A threonine on a strand of the target sat at the heart of this site, in contact with both CDR1 and CDR2 of our starting nanobody. The target was a type II toxin-antitoxin system HicB family antitoxin from Lactobacillaceae. All structures and binding outcomes here were computed, and none was measured.

The target sequence: MSESKFTSYPAVFSQVGHPITVVFPDIPELTVSGENYAEAIVNATTSLKRYLEKNRNSNPSSKPSALKNVRDSFPKNLVQLVAVELNN

The starting nanobody: EVQLQASGGGLVQAGGSLRLSCAASGSLKDYKIMAWYRQSPGKERELVAKSVGGLIFYADSVKGRFTISNDAAKNTVDLQMNSLKPEDTAVYYCNAAKASKDASSPDDNSVWGQGTQVTVSS

Co-folded model of the target and the binder:
């Protein structure tokens, strides 16, 4: 039966220039921007949800990277989990 | 309008190196995203390397072997490919894109170069 599910991916925020850009290391083709961190988070959340919904039938079974591992790879950047609710 | 021209492909033995260049016909100032993709016969185009505002990402299959760089003096985006393997054989495409608030279609925000063939022999 259809169930709601939360899925989260780590996201890396740029620290230079405007607009602020957001990249998901596990989905590098998904790049978004915002005028500030709050807007960038909203845009990243919306775009991640749309991407996962569009690709659920063709998506490889890659797991999201652990937040710690992404922070270790980008120690000078803000790294946060972005969570979305998926409806089946 | 910016136009991109990829060059530097060719035939090389496994273990060898090639340097691809993507020359731009105009300013890349507004293009925060620069990338190299490749496509092998019968497969979908895949990301090889991407630069977003100084953040650099590589496909797992090329990590440690390939390096993307920007040469502002030559107005190029380069891909240095070392330790080449037969599975790296593909047509390589460069791409420049502007960041978008909602990850909209790249047609409005991106430019693609013509492909350059890389063939790696055993």
């Amino acid at each position: 039966m259809s169930e709601s599910k939360f899925t989260s991916y780590p996201a890396v925020f740029s620290q230079v220039g405007h607009p602020i850009t957001v990249v998901f290391p596990d989905i590098p083709e998904l790049t978004v921007s915002g005028e500030n961190y709050a807007e960038a988070i909203v845009n990243a959340t919306t775009s991640l949800k749309r991407y996962l919904e569009k690709n659920r039938n063709s998506n490889p079974s890659s797991k999201p990277s652990a937040l710690k591992n992404v922070r270790d790879s980008f120690p000078k950047n803000l790294v946060q989990l972005v969570a979305v609710e998926l409806n089946n | 309008e910016v136009q991109l021209q990829a060059s530097g492909g060719g035939l090389v033995q496994a273990g060898g190196s090639l340097r691809l260049s993507c020359a731009a016909s105009g300013s890349l100032k507004d293009y925060k995203i620069m990338a190299w993709y490749r496509q092998s016969p019968g497969k979908e185009r895949e990301l090889v390397a991407k630069s977003v505002g100084g953040l650099i990402f590589y496909a797992d299959s090329v990590k440690g072997r390939f390096t993307i760089s920007n040469d502002a003096a030559k107005n190029t985006v380069d891909l240095q490919m070392n330790s080449l393997k037969p599975e790296d054989t593909a047509v390589y495409y460069c791409n420049a894109a502007k960041a978008s608030k909602d990850a909209s279609s790249p047609d409005d925000n991106s430019v693609w170069g013509q492909g350059t063939q890389v063939t790696v022999s055993s």

With each chain numbered sequentially, that threonine was Thr31. The binder's CDR2 also covered a hydrophobic patch around target Val23 and Phe74, while CDR3 reached target Ser33 and Glu39.

## Step 1: I56L+D102S

I56L+D102S left the modelled interaction about the same, so the starting design remained the parent. Before and after, position 56 only grazed target Phe74, and position 102 target Ser47 and Arg50.

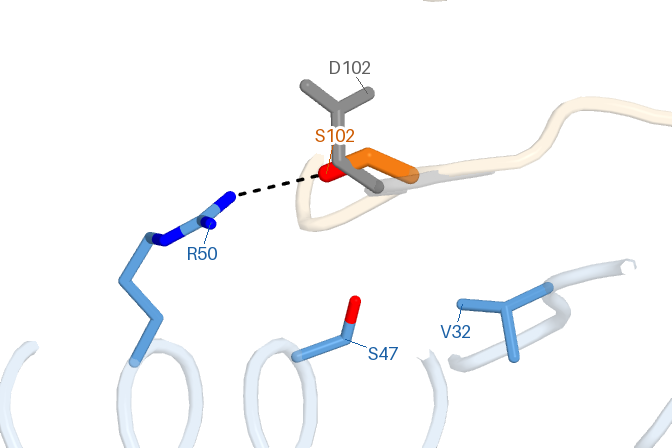
D102S is shown with the old side chain gray, the new one orange, and target Val32, Ser47 and Arg50 blue. In every panel, a dashed line is a polar contact in that particular model; the text goes by what most predictions agree on, which may be fewer bonds.

## Step 2: K50F

K50F made little difference to the calculation and was dropped. The lysine had hydrogen-bonded to target Thr31 and the Pro28 backbone. In a shifted pose, phenylalanine lay against target Val23, Pro25 and Phe74, so new packing perhaps offset the lost bonds.

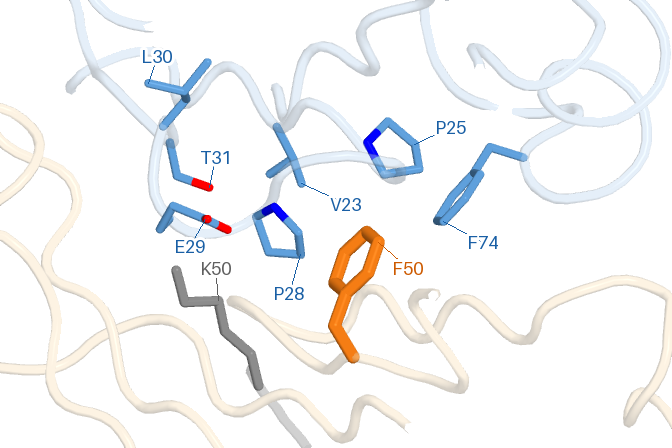
K50F appears with target residues including Val23, Pro28, Thr31 and Phe74.

## Step 3: F57V+D102E

With F57V+D102E the modelled interaction got stronger, giving a new parent. The smaller valine kept target Val23 and traded Pro25 and Phe74 for Pro28, while binder Leu55 gained target Val23. Binder Glu102 made only glancing contacts. Neither change could be credited alone.

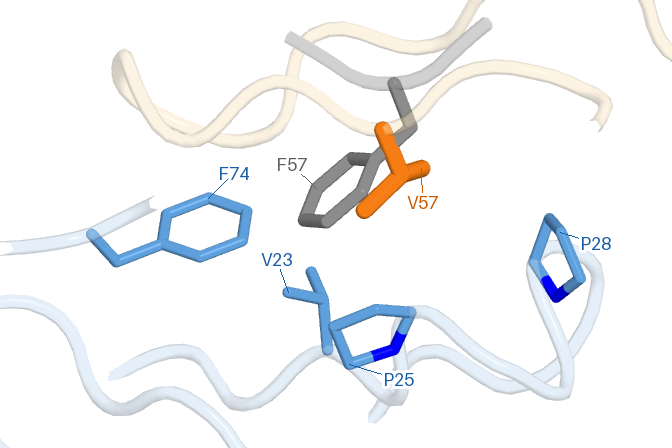
F57V is shown with target Val23, Pro25, Pro28 and Phe74.

## Step 4: Y58W

The calculation was indifferent to Y58W, and the parent stayed. Tyrosine had skimmed target Pro28, and the larger tryptophan added only a light touch on target Pro25.

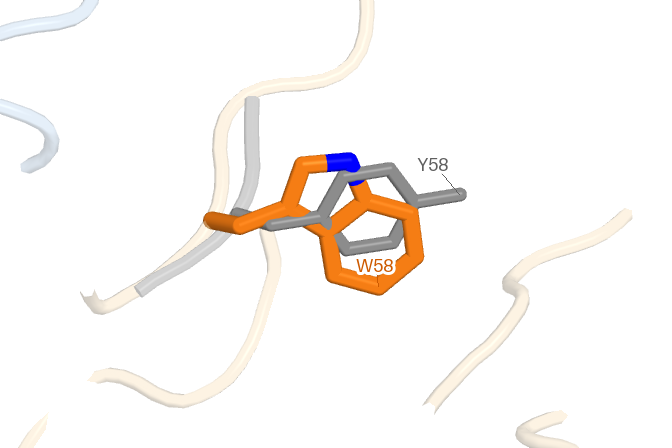
Y58W is shown with no target residue near enough to draw.

## Step 5: S100F

S100F was disfavored by the calculation. Phenylalanine kept a hydrogen bond to target Ser33 but lost serine's backbone-to-backbone pairing with it. The bulky ring may have disturbed how CDR3 lay along the strand.

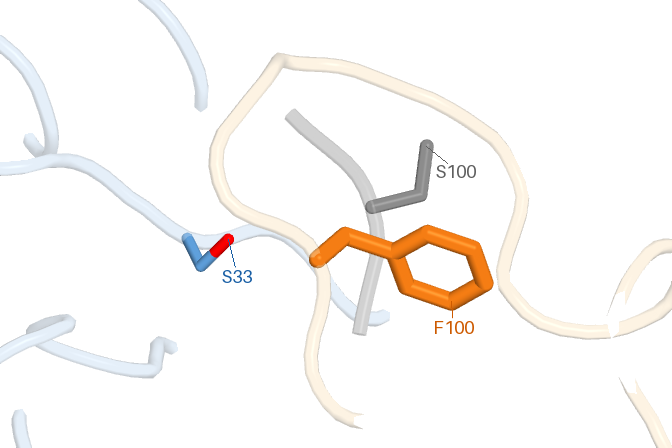
S100F appears beside target Ser33.

## Step 6: V52I+S100E

V52I+S100E made the modelled interaction far weaker. Binder Val52 had rested on target Thr21, Val23 and Thr31, and binder Ser100 had bonded to target Ser33. The variant could not be placed reliably, leaving no contacts to show which change mattered.

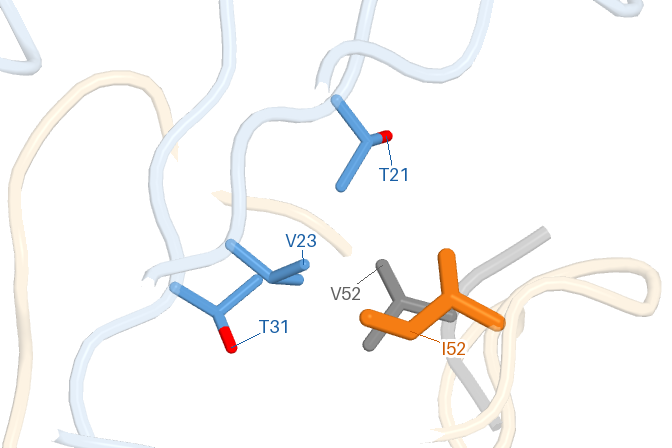
V52I is shown with target Thr21, Val23 and Thr31.

## Step 7: A99V+S100W

The calculation disfavored A99V+S100W. Valine gained packing against target Thr21, but tryptophan lost serine's hydrogen bonds to target Ser33. Given S100F, bulk at position 100 was the likelier cause.

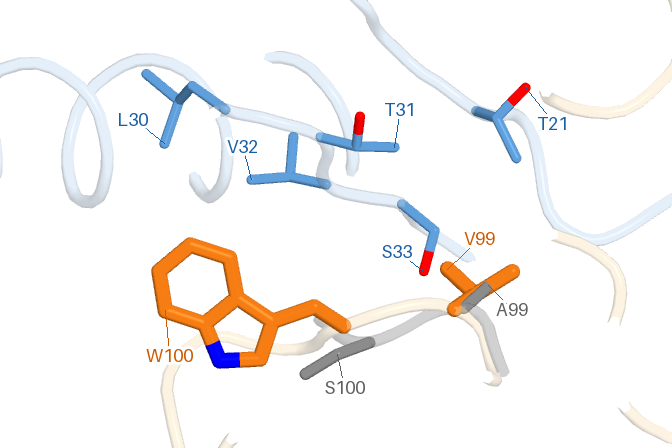
A99V+S100W appears with target residues including Thr21, Thr31 and Ser33.

## Step 8: K32H+E102G

After K32H+E102G, the modelled interaction was weaker. In CDR1, histidine lost lysine's contact with target Pro19, and in CDR3, Ser100 lost its backbone pairing with target Ser33. Glycine may have loosened that loop, though the changes were not separated.

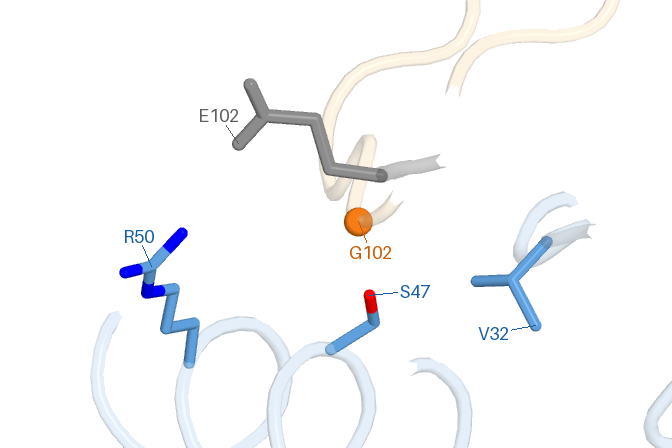
E102G is shown with target Val32, Ser47 and Arg50.

## Step 9: L55F+S100L

L55F+S100L was heavily disfavored by the calculation, and no dependable pose emerged. Binder Leu55 had nestled against target Val12, Ser14 and Val23. A ring might have crowded that patch, or leucine at position 100 might have upset the bonds to target Ser33.

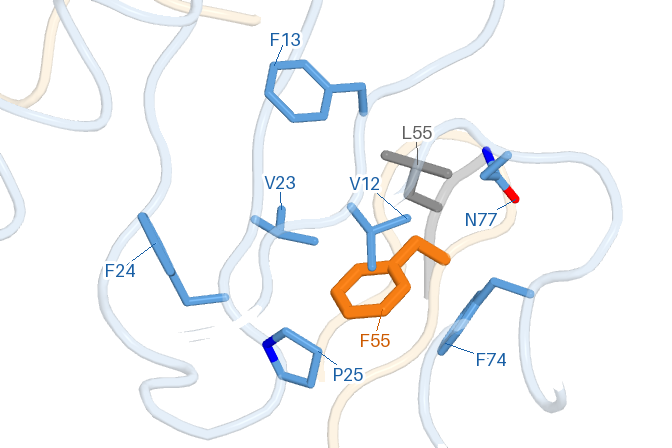
L55F appears with target residues including Val12, Val23 and Phe74.

## Step 10: V57I+E102D

V57I+E102D weakened the modelled interaction. Isoleucine held target Val23 but lost Pro28, while aspartate formed a salt bridge with target Arg50. Notice that a new charge pair did not guarantee a better prediction.

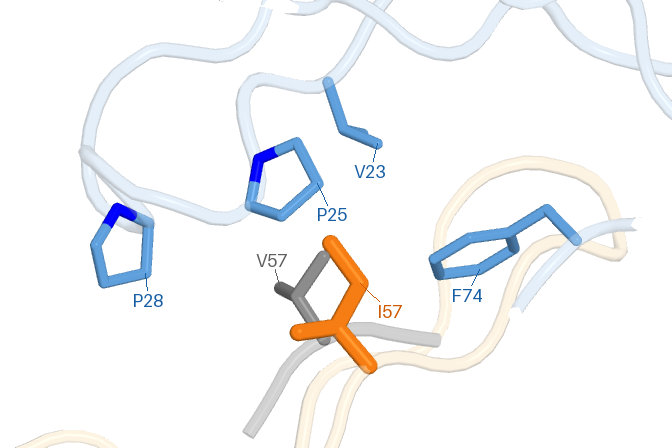
V57I is shown with target Val23, Pro25, Pro28 and Phe74.

## Step 11: I33V

The CDR1 change I33V was disfavored by the calculation. Isoleucine had just reached target Thr31, whereas valine, a carbon shorter, made no lasting contact. So faint a contact offered only a partial explanation.

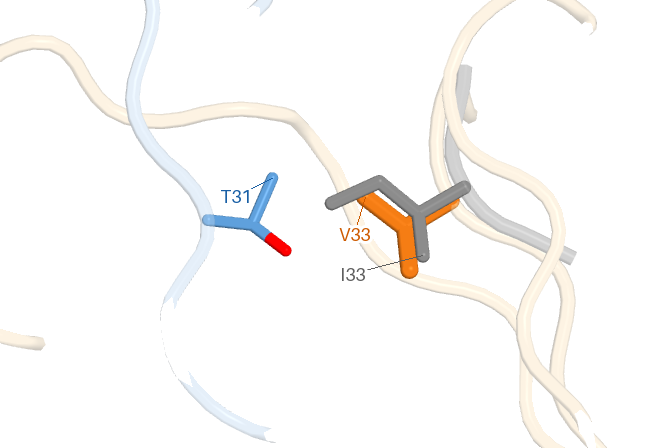
I33V appears beside target Thr31.

## Step 12: K50D

With K50D the modelled interaction became far weaker, and the binder's placement was uncertain. Short, negative aspartate presumably could neither donate lysine's hydrogen bonds to target Pro28 and Thr31 nor compensate by packing, as phenylalanine had seemed to.

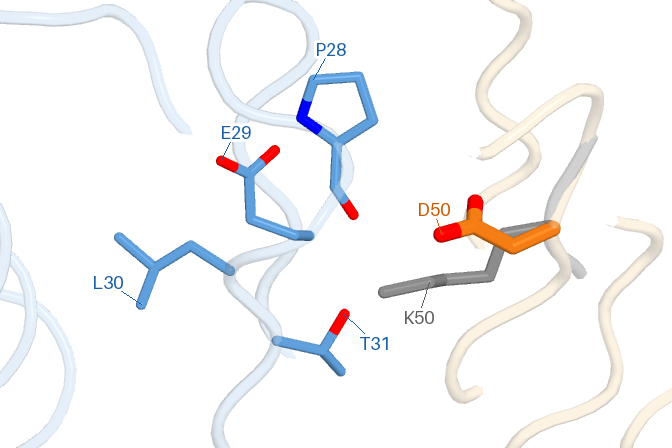
K50D, laid onto the parent's pose, is shown with target Pro28, Glu29, Leu30 and Thr31.

## Step 13: K101L

K101L gave a weaker modelled interaction, without a trustworthy pose. This CDR3 lysine had formed salt bridges with target Glu35 and Glu39, and uncharged leucine probably suited that acidic surface poorly.

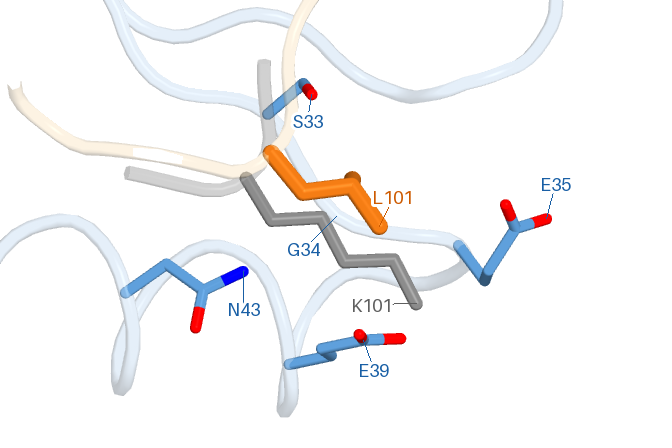
K101L appears with target residues including Ser33, Glu35 and Glu39.

## Step 14: S104Y

S104Y was favored by the calculation and joined the parent, which had stood since step 3. Serine had made no stable contact, whereas tyrosine packed against target Thr31 and paired with its backbone, apparently extending CDR3's hold along the strand.

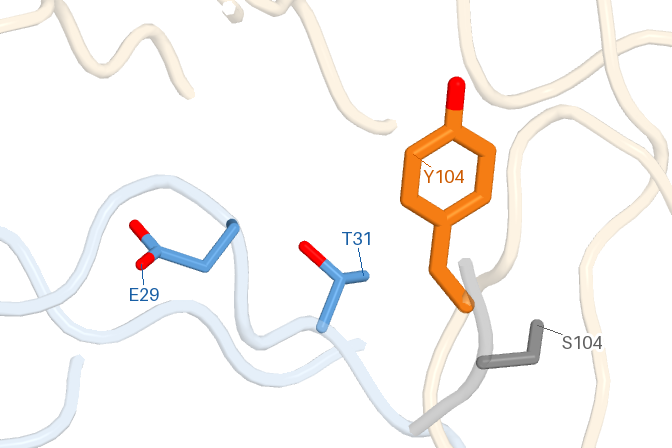
S104Y is shown with target Glu29 and Thr31.

## Step 15: L55I

The modelled interaction got weaker with L55I. Both isomers met target Val12, Ser14, Val23 and Phe74, so the contacts did not explain it. Branching nearer the backbone may have fitted less comfortably.

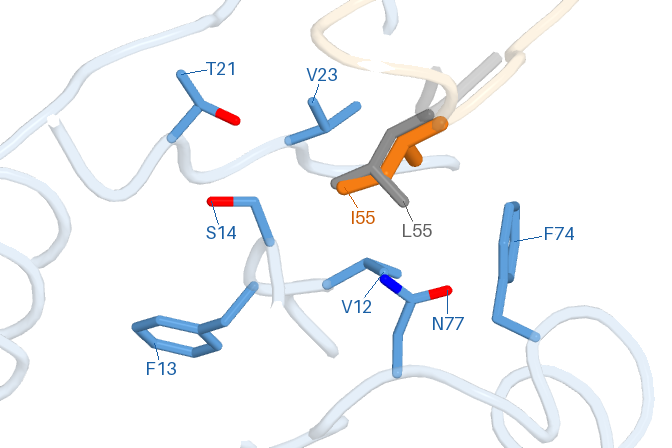
L55I appears with target residues including Val12, Ser14, Val23 and Phe74.

## Step 16: I56T+A103N

I56T+A103N strengthened the modelled interaction, and both were carried forward. Position 56 still only brushed target Phe74. Replacing a loosely touching alanine, binder Asn103 took over the backbone pairing with target Thr31 from binder Tyr104, which also lost its packing there. Binder Lys101 paired with the backbone of target Ser33 but lost its bridge to Glu39. This suggested a resettled CDR3, although neither change was isolated.

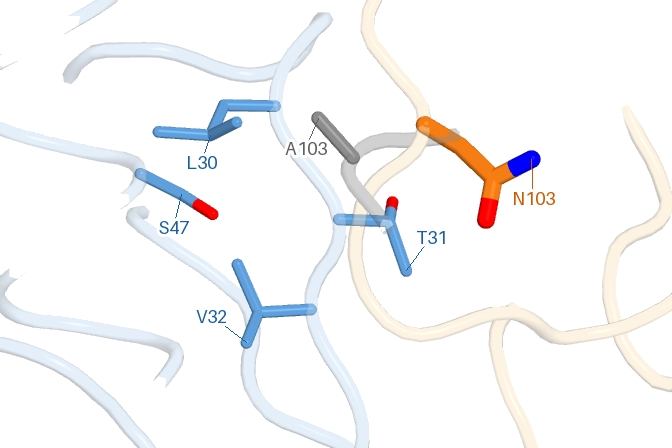
A103N is shown with target Leu30, Thr31, Val32 and Ser47.

## Step 17: A99L

The calculation favored A99L, which entered the parent. Alanine had hardly reached target Pro19 and Ser33, while the longer leucine packed against Ser33. That seemingly outweighed losses elsewhere, including binder Ser100's backbone pairing with the same residue.

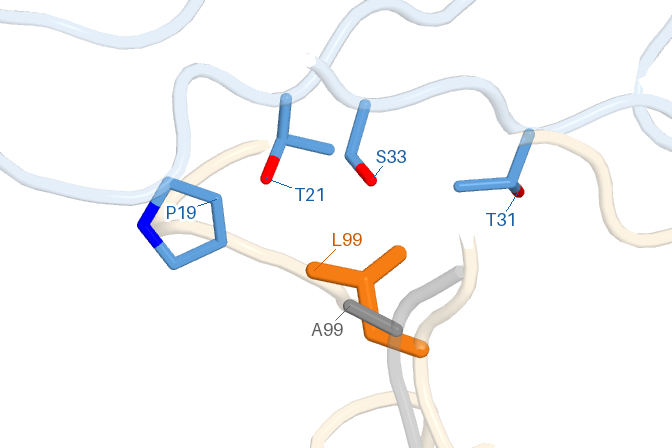
A99L appears with target Pro19, Thr21, Thr31 and Ser33.

## Step 18: K50V

K50V left the modelled interaction far weaker, with no reliable pose. Valine could not replace lysine's hydrogen bonds to target Thr31 and the Pro28 and Glu29 backbone, and was probably too small to pack as phenylalanine had.

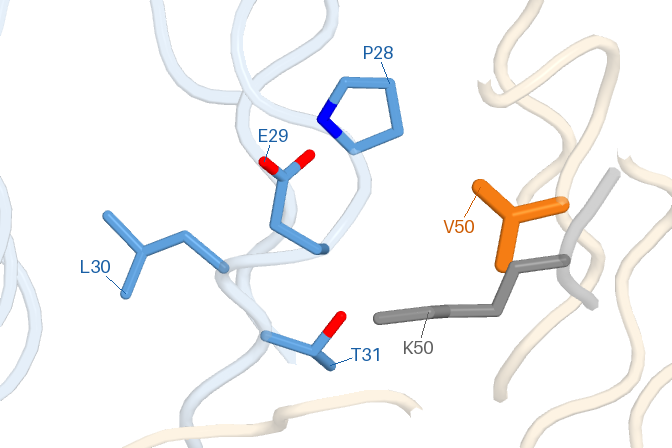
K50V is shown with target Pro28, Glu29, Leu30 and Thr31.

## What the predictions favored

The best design came from step 17 and carried I56T+F57V+A99L+D102E+A103N+S104Y. Its modelled interaction was far stronger than the starting design's, and its interface was predicted with confidence.

Its sequence: EVQLQASGGGLVQAGGSLRLSCAASGSLKDYKIMAWYRQSPGKERELVAKSVGGLTVYADSVKGRFTISNDAAKNTVDLQMNSLKPEDTAVYYCNAAKLSKENYSPDDNSVWGQGTQVTVSS

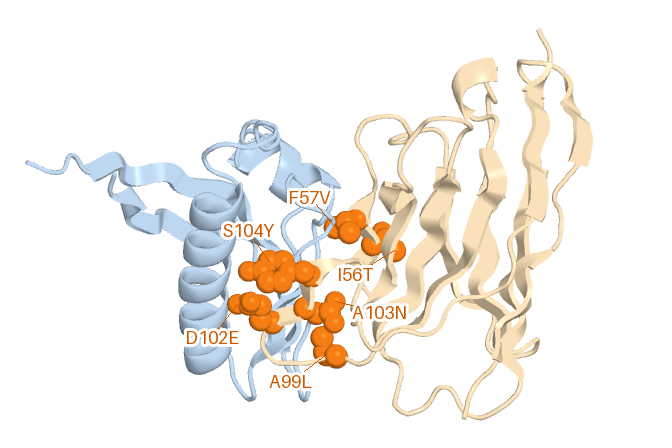
The final complex is shown with the target pale blue, the binder pale orange and the changed side chains as orange spheres.

So what did this target want? First, the predictions favored a CDR3 running along its strand, with binder Lys101, Asn103 and Ser105 pairing backbone to backbone with target Ser33, Thr31 and Glu29, respectively. Larger side chains helped at positions 99 and 104, where leucine lay against target Ser33 and tyrosine ended up on target Leu30 and Tyr51. Binder Glu102, never tested alone, finished with a hydrogen bond to target Ser47 and a salt bridge to Arg50.

Second, they favored aliphatic side chains of particular shapes: binder Leu55 on the hydrophobic patch, accompanied by Val52 and Val57, and binder Ile33 against target Thr31. Beside them, binder Lys50 supplied a long hydrogen-bond donor, with phenylalanine the only tested substitute to hold level.

Finally, the predictions argued against aspartate or valine at binder position 50, isoleucine at 55, valine at 33 and leucine in place of Lys101. They also favored keeping the small serine at 100, since every variant with something larger there, alone or in a pair, fared worse.